# A minibinder against a Thermus ABC transporter ATPase

The starting design is an 84-residue minibinder that sits with two helices, a strand and nearby loops against its target, the ATPase component of an ABC-type branched-chain amino acid transport system from Thermus.

Target sequence: MLSLRGLEVRYGAHVALQGVDLDLAPGEVVAVLGANGAGKSSLLRALLGLAPARGSYRLDGEEVGPLMERGLTEALAARGLVLVPERGGVFRTLTVRENLLLGGFLRPDGRKERVQEALALFPPLAERLEQRVGTMSGGEQRMVALARALVQAPRYLLLDEPTLGLAPLFARRILESLEHFARKGVGVLLVEQNAHLALQVAQRGYVLERGRVVLEEGAQALLHHPWVQKAYLGV

Starting binder: MLFTYDLKLDKEKKQVTFKGKFKSRADAIGMLMMLFTLVGENLDVDLVDDTTVKAIAKSPAPDLIHGIFENTIELYDKYLKENQ

Backbone model:
């Protein structure tokens, strides 16, 4: 179980998050929704000690708030946290094969099995193992990032807008792959702009607005909520 | 130390720049993975030749990211020494 209470993120005078409470269970997909600037990326960065943060933070019953506050990202990552950032998340000058094998660097036991699992999840990658990732489409590069994350053997997977800029077919494939992570017992925290697609794969969601959680509901309730309807039906 | 490096903090550009020279391609690739796993930001990383890594990370908190690079470098040097 990942649990946050009173999470604050501050960049000098700018307060990006103002006391966020959040829970994420193993095997659960949870969405975090909101406009750009609502604090979504600051939330994910804080969980890995990549942002100046404080608050109560428990990871599988252990208090890890001090690790977050001290920016001890290596200690947090060692506890099974994996971030797939909005941009990057791949080594563009390396091949698909090399990117996947790097995922197993810190956890080499079972690496070969996890690579095969990743290729089964994303079959187009199996045909391009020797291709440099930088020559691939954005959707294909995103598949490489998620495939590598699978090889990293996460306990909690943090995703920063994994479908941004992707064609709908690729976006759907990326989000549907998250069910595979959840079936392995991985807790998935999904930051997304596209509430409709995100809530089709998530069990529940949080809506962030100006650094605060303004809604917490089950995914079906959120799909019919006026906030979500307004975001899709426009102004 | 089993590799040489240059690490720079630019507060005006809000970025941290790393360049490391390693004894082997395997050592350089291991550093790529350590940086990606532990830095996790908008990390632009490149294997310049088989044994040289360049990385640039941009952050609104560049001092924090610089400290994470320093910790990563120390951890990787310890890892290489323990695996000789």
């Amino acid at each position: 179980m990942l649990s946050l209470r009173g999470l604050e993120v501050r960049y000098g005078a700018h307060v990006a998050l103002q006391g966020v409470d959040l829970d994420l269970a193993p095997g659960e997909v949870v969405a975090v929704l909101g406009a750009n600037g609502a604090g979504k990326s600051s939330l994910l960065r804080a969980l890995l000690g990549l942002a100046p943060a404080r608050g109560s933070y428990r990871l599988d019953g252990e208090e890890v708030g001090p690790l977050m506050e001290r920016g001890l990202t290596e200690a947090l990552a060692a506890r099974g946290l994996v971030l797939v950032p909005e941009r990057g998340g791949v080594f563009r000058t390396l091949t698909v094969r090399e990117n996947l094998l790097l995922g197993g660097f810190l956890r080499p036991d079972g690496r070969k099995e996890r690579v095969q699992e990743a290729l089964a999840l994303f079959p187009p990658l199996a045909e391009r193992l020797e291709q440099r990732v930088g020559t691939m489409s954005g959707g294909e590069q995103r598949m490489v990032a998620l495939a590598r994350a699978l090889v990293q053997a996460p306990r909690y997977l943090l995703l920063d807008e994994p479908t941004l800029g992707l064609a709908p077919l690729f976006a759907r494939r990326i989000l549907e792959s998250l069910e595979h992570f959840a079936r392995k017992g991985v807790g998935v925290l999904l930051v997304e702009q596209n509430a409709h697609l995100a809530l089709q794969v998530a069990q529940r969601g949080y809506v962030l607005e100006r650094g605060r959680v303004v809604l917490e509901e089950g995914a079906q309730a959120l799909l019919h909520h006026p906030w979500v309807q307004k975001a899709y039906l426009g102004v | 130390m089993l590799f040489t490096y240059d690490l720079k903090l630019d507060k005006e550009k809000k970025q941290v720049t790393f360049k490391g020279k390693f004894k082997s391609r395997a050592d350089a690739i291991g550093m790529l993975m350590m940086l990606f796993t532990l830095v996790g930001e908008n990390l632009d990383v490149d294997l310049v030749d088989d044994t040289t890594v360049k990385a640039i990370a941009k952050s609104p908190a560049p001092d924090l990211i610089h400290g994470i690079f320093e910790n990563t470098i120390e951890l990787y040097d310890k890892y290489l020494k323990e695996n000789q």

All structures, and the effect of each sequence change, come from computer prediction rather than measurement.

On the binder's first helix, Ile29, Leu32, Met33, Phe36 and Thr37 cover a largely hydrophobic target surface that includes Phe91, Leu102, Phe105 and Leu106. From the second helix, binder Leu64 and Ile68 rest on target Leu50. Salt bridges join binder Arg25 to target Glu98 and binder Glu41 to target Arg45. Each trial modifies the current lead, meaning the best design so far, and is judged against it.

## The first helix and the following loop

Trial 1, L32E, is predicted to leave the stability of the complex about unchanged, and is not kept. Binder Leu32 lies against target Phe91, and glutamate preserves that contact, perhaps through the nonpolar stem of its side chain.

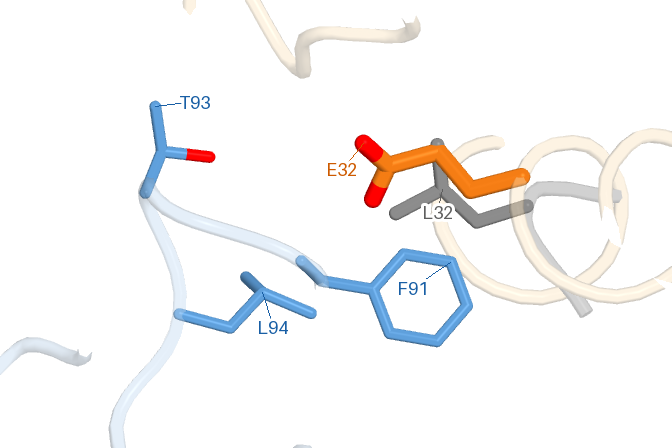
L32E beside target Phe91, Thr93 and Leu94, with the old side chain gray, the new one orange and target residues blue. Each close-up shows one of several predicted models, with close polar atoms joined by dashes; the text follows the consensus of the predictions, so the two can differ.

In trial 2, N42L is predicted to destabilize the complex greatly. Binder Asn42, a loop residue, only grazes target Arg45, which hardly explains so large an effect. The variant cannot be placed reliably on the target, so its contacts are unknown.

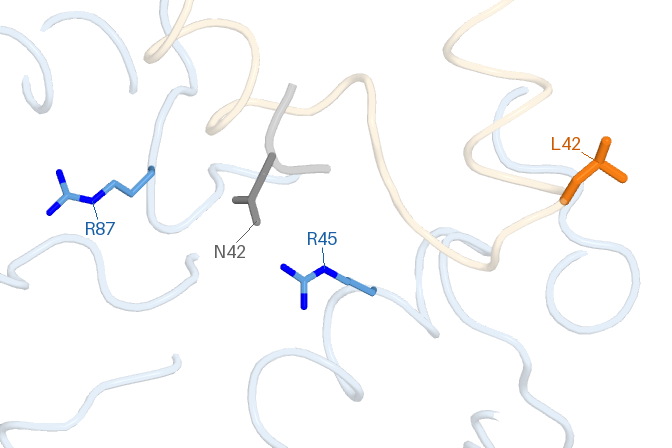
N42L laid onto the earlier design's pose, near target Arg45 and Arg87.

## The helices over target Leu50 and Phe105

Trial 3 makes L64S, which is predicted to destabilize the complex severely. Leu64, on the binder's second helix, covers target Leu50, Ala51 and Pro52. No dependable pose emerges with serine, which is probably too small and polar for this nonpolar patch.

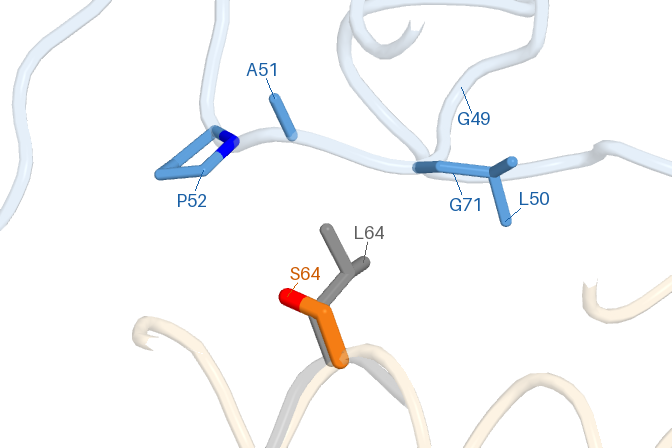
L64S superimposed on the earlier pose, with target Leu50, Ala51 and Pro52.

I65W, in trial 4, is predicted to destabilize the complex. The neighboring binder residue Ile65 just brushes target Leu50. There may be no room for a bulky tryptophan, though the variant's placement is too uncertain to tell.

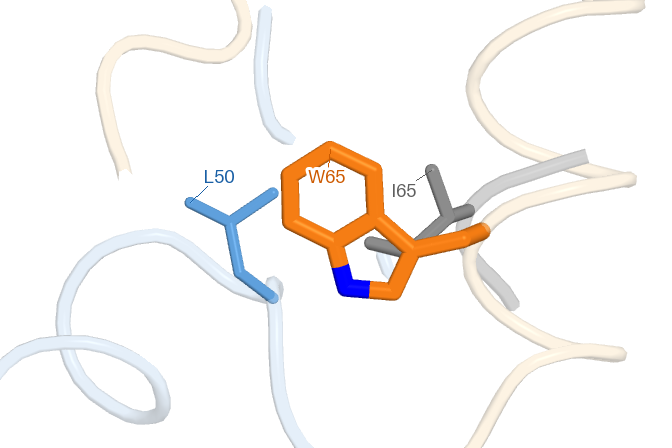
I65W next to target Leu50.

Trial 5 combines M34N and L75I, and the pair is predicted to destabilize the complex. On the binder's first helix, Met34 skims target Phe105 and Leu106, while Leu75 on the second leans on target Glu74. The new contacts are unclear, and neither replacement can be blamed alone.

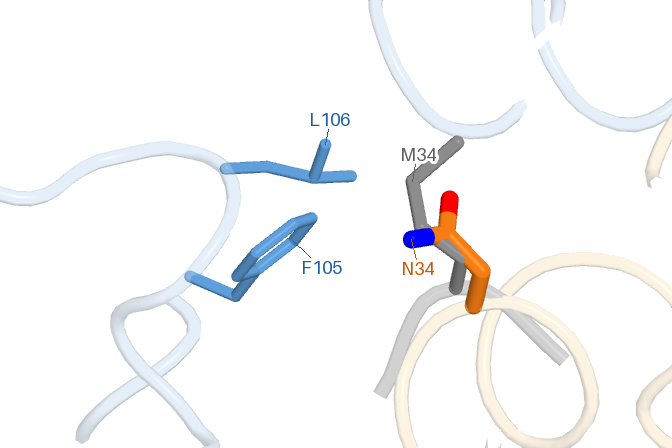
M34N with target Phe105 and Leu106.

With Y76E, trial 6 is predicted to destabilize the complex. Binder Tyr76, on the second helix, meets target Phe105. Trading an aromatic ring for a negative charge plausibly spoils that pairing, although there is no trustworthy pose to check.

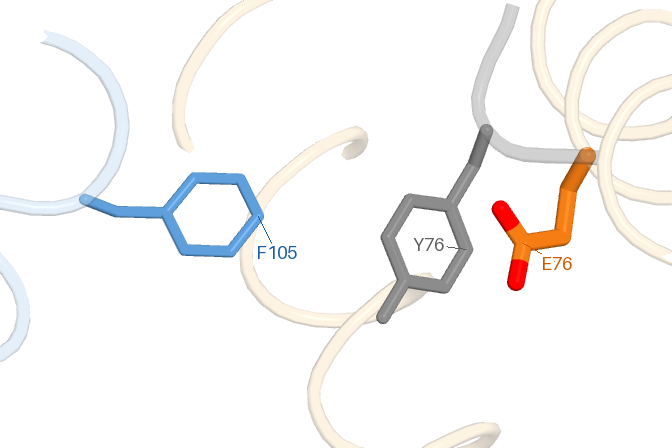
Y76E beside target Phe105.

## Around target Leu94 and Glu98

Trial 7, L47F, is predicted to neither stabilize nor destabilize the complex appreciably, and leucine stays. Leu47, on the binder's third strand, lightly touches target Thr93 and Leu94. Phenylalanine sits more fully against Leu94, but the binder loses its Arg25 salt bridge and the contact of Ile68 with target Thr73, so gains and losses may cancel.

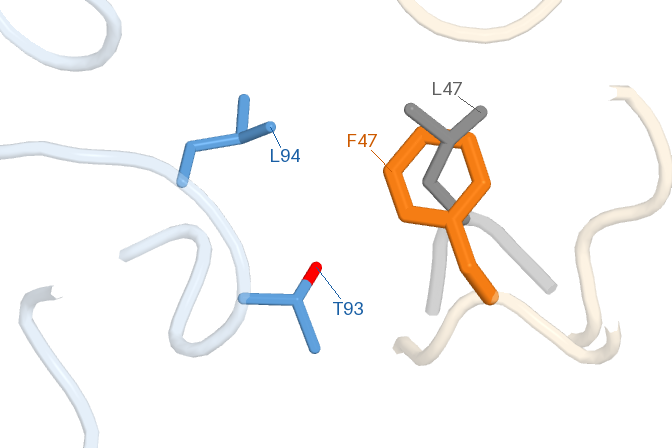
L47F near target Thr93 and Leu94.

In trial 8, R25N is predicted to destabilize the complex sharply. Arg25, on the binder's first helix, pairs with target Glu98, and a short, neutral asparagine cannot form that salt bridge. The variant has no reliable pose. Since trial 7 loses the bridge at little cost, arginine may contribute something more.

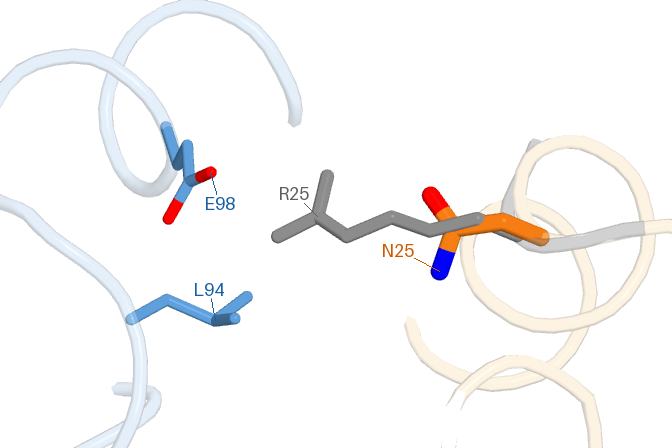
R25N with target Leu94 and Glu98.

Together, I29H and P60V in trial 9 are predicted to destabilize the complex greatly. Binder Ile29 rests on target Leu102, and binder Pro60, in a loop, on target Tyr11. Added polarity on the first helix or a loosened loop could be responsible, but the variant's placement is unresolved. The starting design remains the current lead.

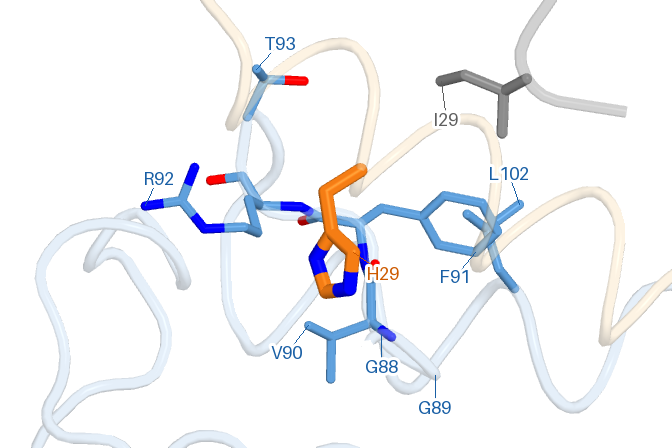
I29H laid onto the earlier pose, with target Gly88 through Thr93 and Leu102.

## The surface near target Glu74 and Arg45

Trial 10 pairs G20A with L38N and is predicted to stabilize the complex greatly, so both enter the current lead. Binder position 20, on the second strand, has no steady target contact before or after. On the first helix, binder Asn38 lies against target Glu74 as leucine did. Alanine may steady the strand, and an amide may suit an acidic neighbor better, but their shares cannot be separated.

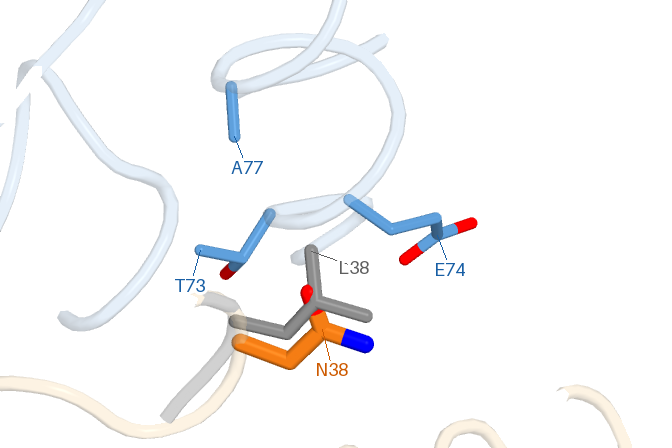
L38N beside target Thr73, Glu74 and Ala77.

E41D, in trial 11, is predicted to destabilize the complex and is dropped. The binder's loop residue Glu41 forms a salt bridge with target Arg45, while lying near the like charge of target Asp160. Aspartate touches target Leu83 instead. Shortening the side chain seems to sacrifice the bridge while keeping an awkward charge.

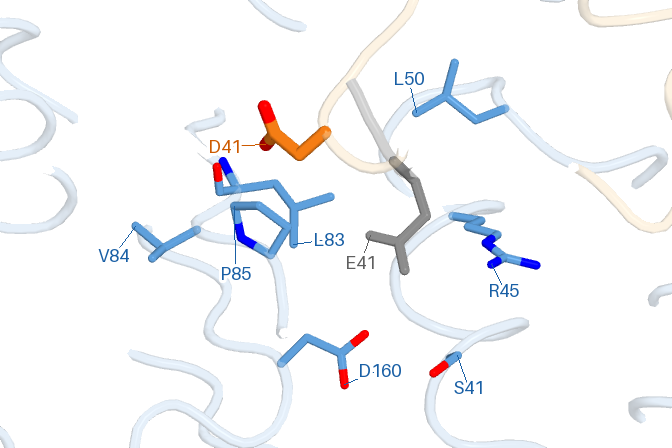
E41D among target Arg45, Leu83 and Asp160.

## The target's Phe91 loop

Trial 12 introduces L47K, which is predicted to destabilize the complex strongly. Binder Leu47 has only glancing contact with target Thr93 and Leu94, yet lysine leaves no convincing pose. Given that phenylalanine is tolerated in trial 7, this position appears to prefer a hydrophobic side chain.

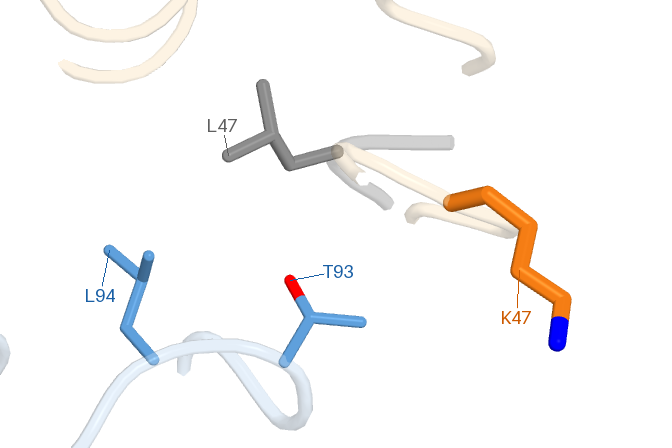
L47K near target Thr93 and Leu94.

Trial 13 applies L32E to the current lead, where it is predicted to destabilize the complex greatly. Binder Leu32 still rests on target Phe91, but the glutamate variant now cannot be placed with confidence. The contacts do not explain the difference from trial 1. A replacement tolerated in one sequence can be costly in a close relative.

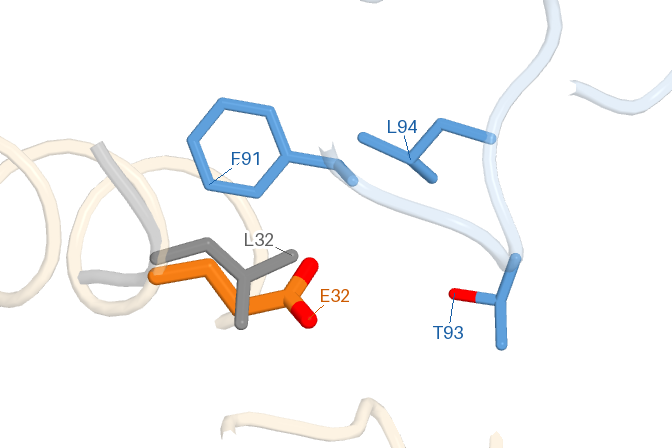
L32E with target Phe91, Thr93 and Leu94.

## The binder's second strand and the loop facing target Arg45

In trial 14, V16I is predicted to stabilize the complex and is carried forward. Neither side chain at this second-strand position makes steady contact with the target. Elsewhere, binder Asp46, Leu47 and Ile68 gain packing against target Phe91, Leu94 and Thr73, respectively, suggesting an indirect effect through the binder's fold.

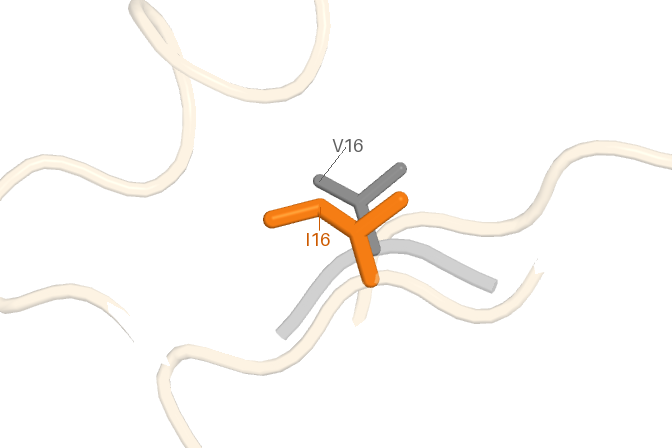
V16I, with no target residue close enough to be drawn.

Trial 15, E41Y, is predicted to stabilize the complex and joins the current lead. By now binder Glu41 touches target Arg45 without a salt bridge and remains close to target Asp160. Tyrosine spreads across target Ser41, Leu44, Arg45, Leu83 and Asp160, and hydrogen-bonds to that aspartate. The likely benefit is broader packing and a hydrogen bond in place of charge repulsion. Binder Lys58 also gains a backbone hydrogen bond with target Arg45.

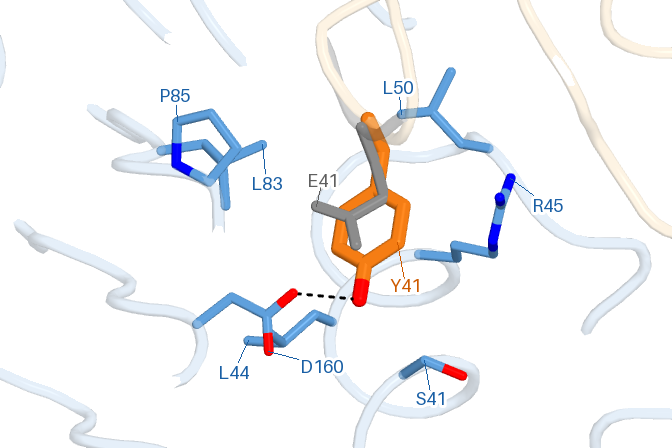
E41Y among target Ser41, Leu44, Arg45, Leu83 and Asp160.

## The helical face

N38Q and L64N, combined in trial 16, are predicted to destabilize the complex severely. Binder Asn38 contacts target Glu74 and makes a backbone hydrogen bond with Thr73, whereas glutamine only skims Glu74 and Leu106. Binder position 64 leaves target Leu50 and Ala51 for Leu72. Losing that hydrophobic contact echoes trial 3, though either replacement may contribute.

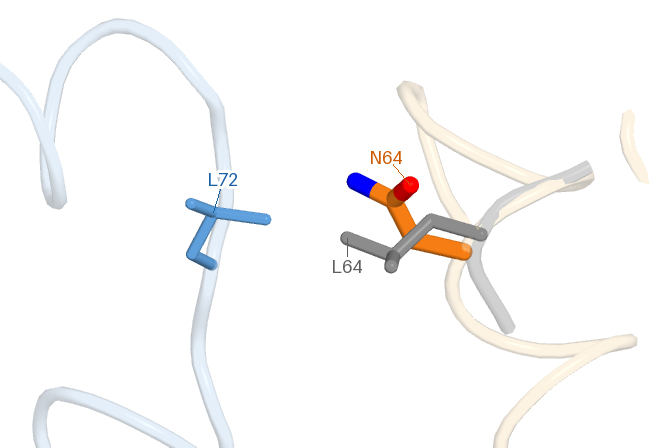
L64N near target Leu72, with the old binder laid onto the new pose.

Trial 17 makes M33W, which is predicted to destabilize the complex. Met33, on the binder's first helix, nestles among target Phe91, Leu102, Phe105, Arg148 and Gln152. Tryptophan keeps these partners and adds Gly103, but binder Ile29 loses target Leu94 and binder Thr37 loses target Leu106. The rigid ring may gain its contact at its neighbors' expense.

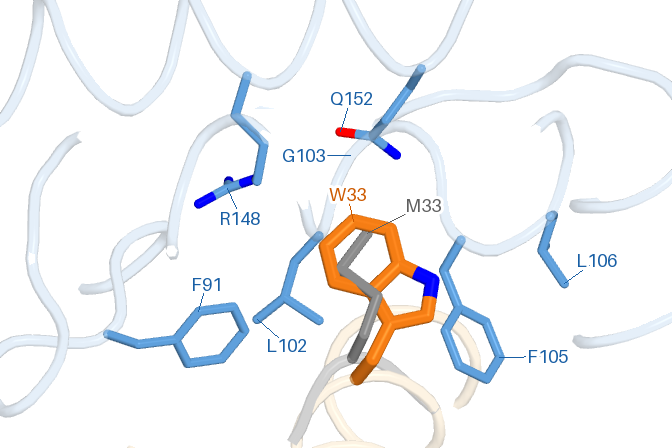
M33W among target Phe91, Leu102, Gly103, Phe105, Arg148 and Gln152.

## What this target wants from a binder

The best design is the one from trial 15, carrying V16I, G20A, L38N and E41Y. Together these are predicted to stabilize the complex greatly relative to the start, with a confidently modelled interface.

Final binder: MLFTYDLKLDKEKKQITFKAKFKSRADAIGMLMMLFTNVGYNLDVDLVDDTTVKAIAKSPAPDLIHGIFENTIELYDKYLKENQ

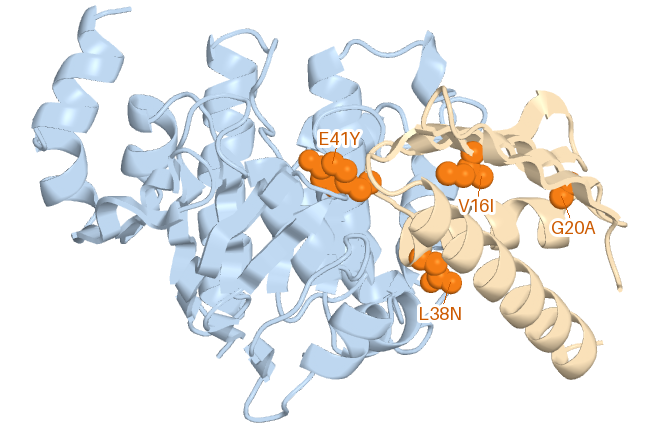
The final complex, with the target pale blue, the binder pale orange and side chains that differ from the start as orange spheres.

The predictions favor a hydrophobic first-helix face, with binder Ile29, Leu32, Met33 and Phe36 over the region of target Phe91 and Leu102, although Phe36 is never varied. They also favor leucine at binder position 64 against target Leu50, a nonpolar side chain at 47, and keeping Asn42 and Tyr76.

Around that core, they favor binder Arg25 opposite target Glu98, and tyrosine over an acidic residue at binder position 41, near target Asp160. Binder Ala20 and Asn38 are supported only as a pair, while Ile16 suggests that positions away from the interface matter too. The predictions argue against small polar residues at binder position 64, tryptophan at 33 or 65, lysine at 47, and glutamate at 76 or, once Ala20 and Asn38 are present, at 32.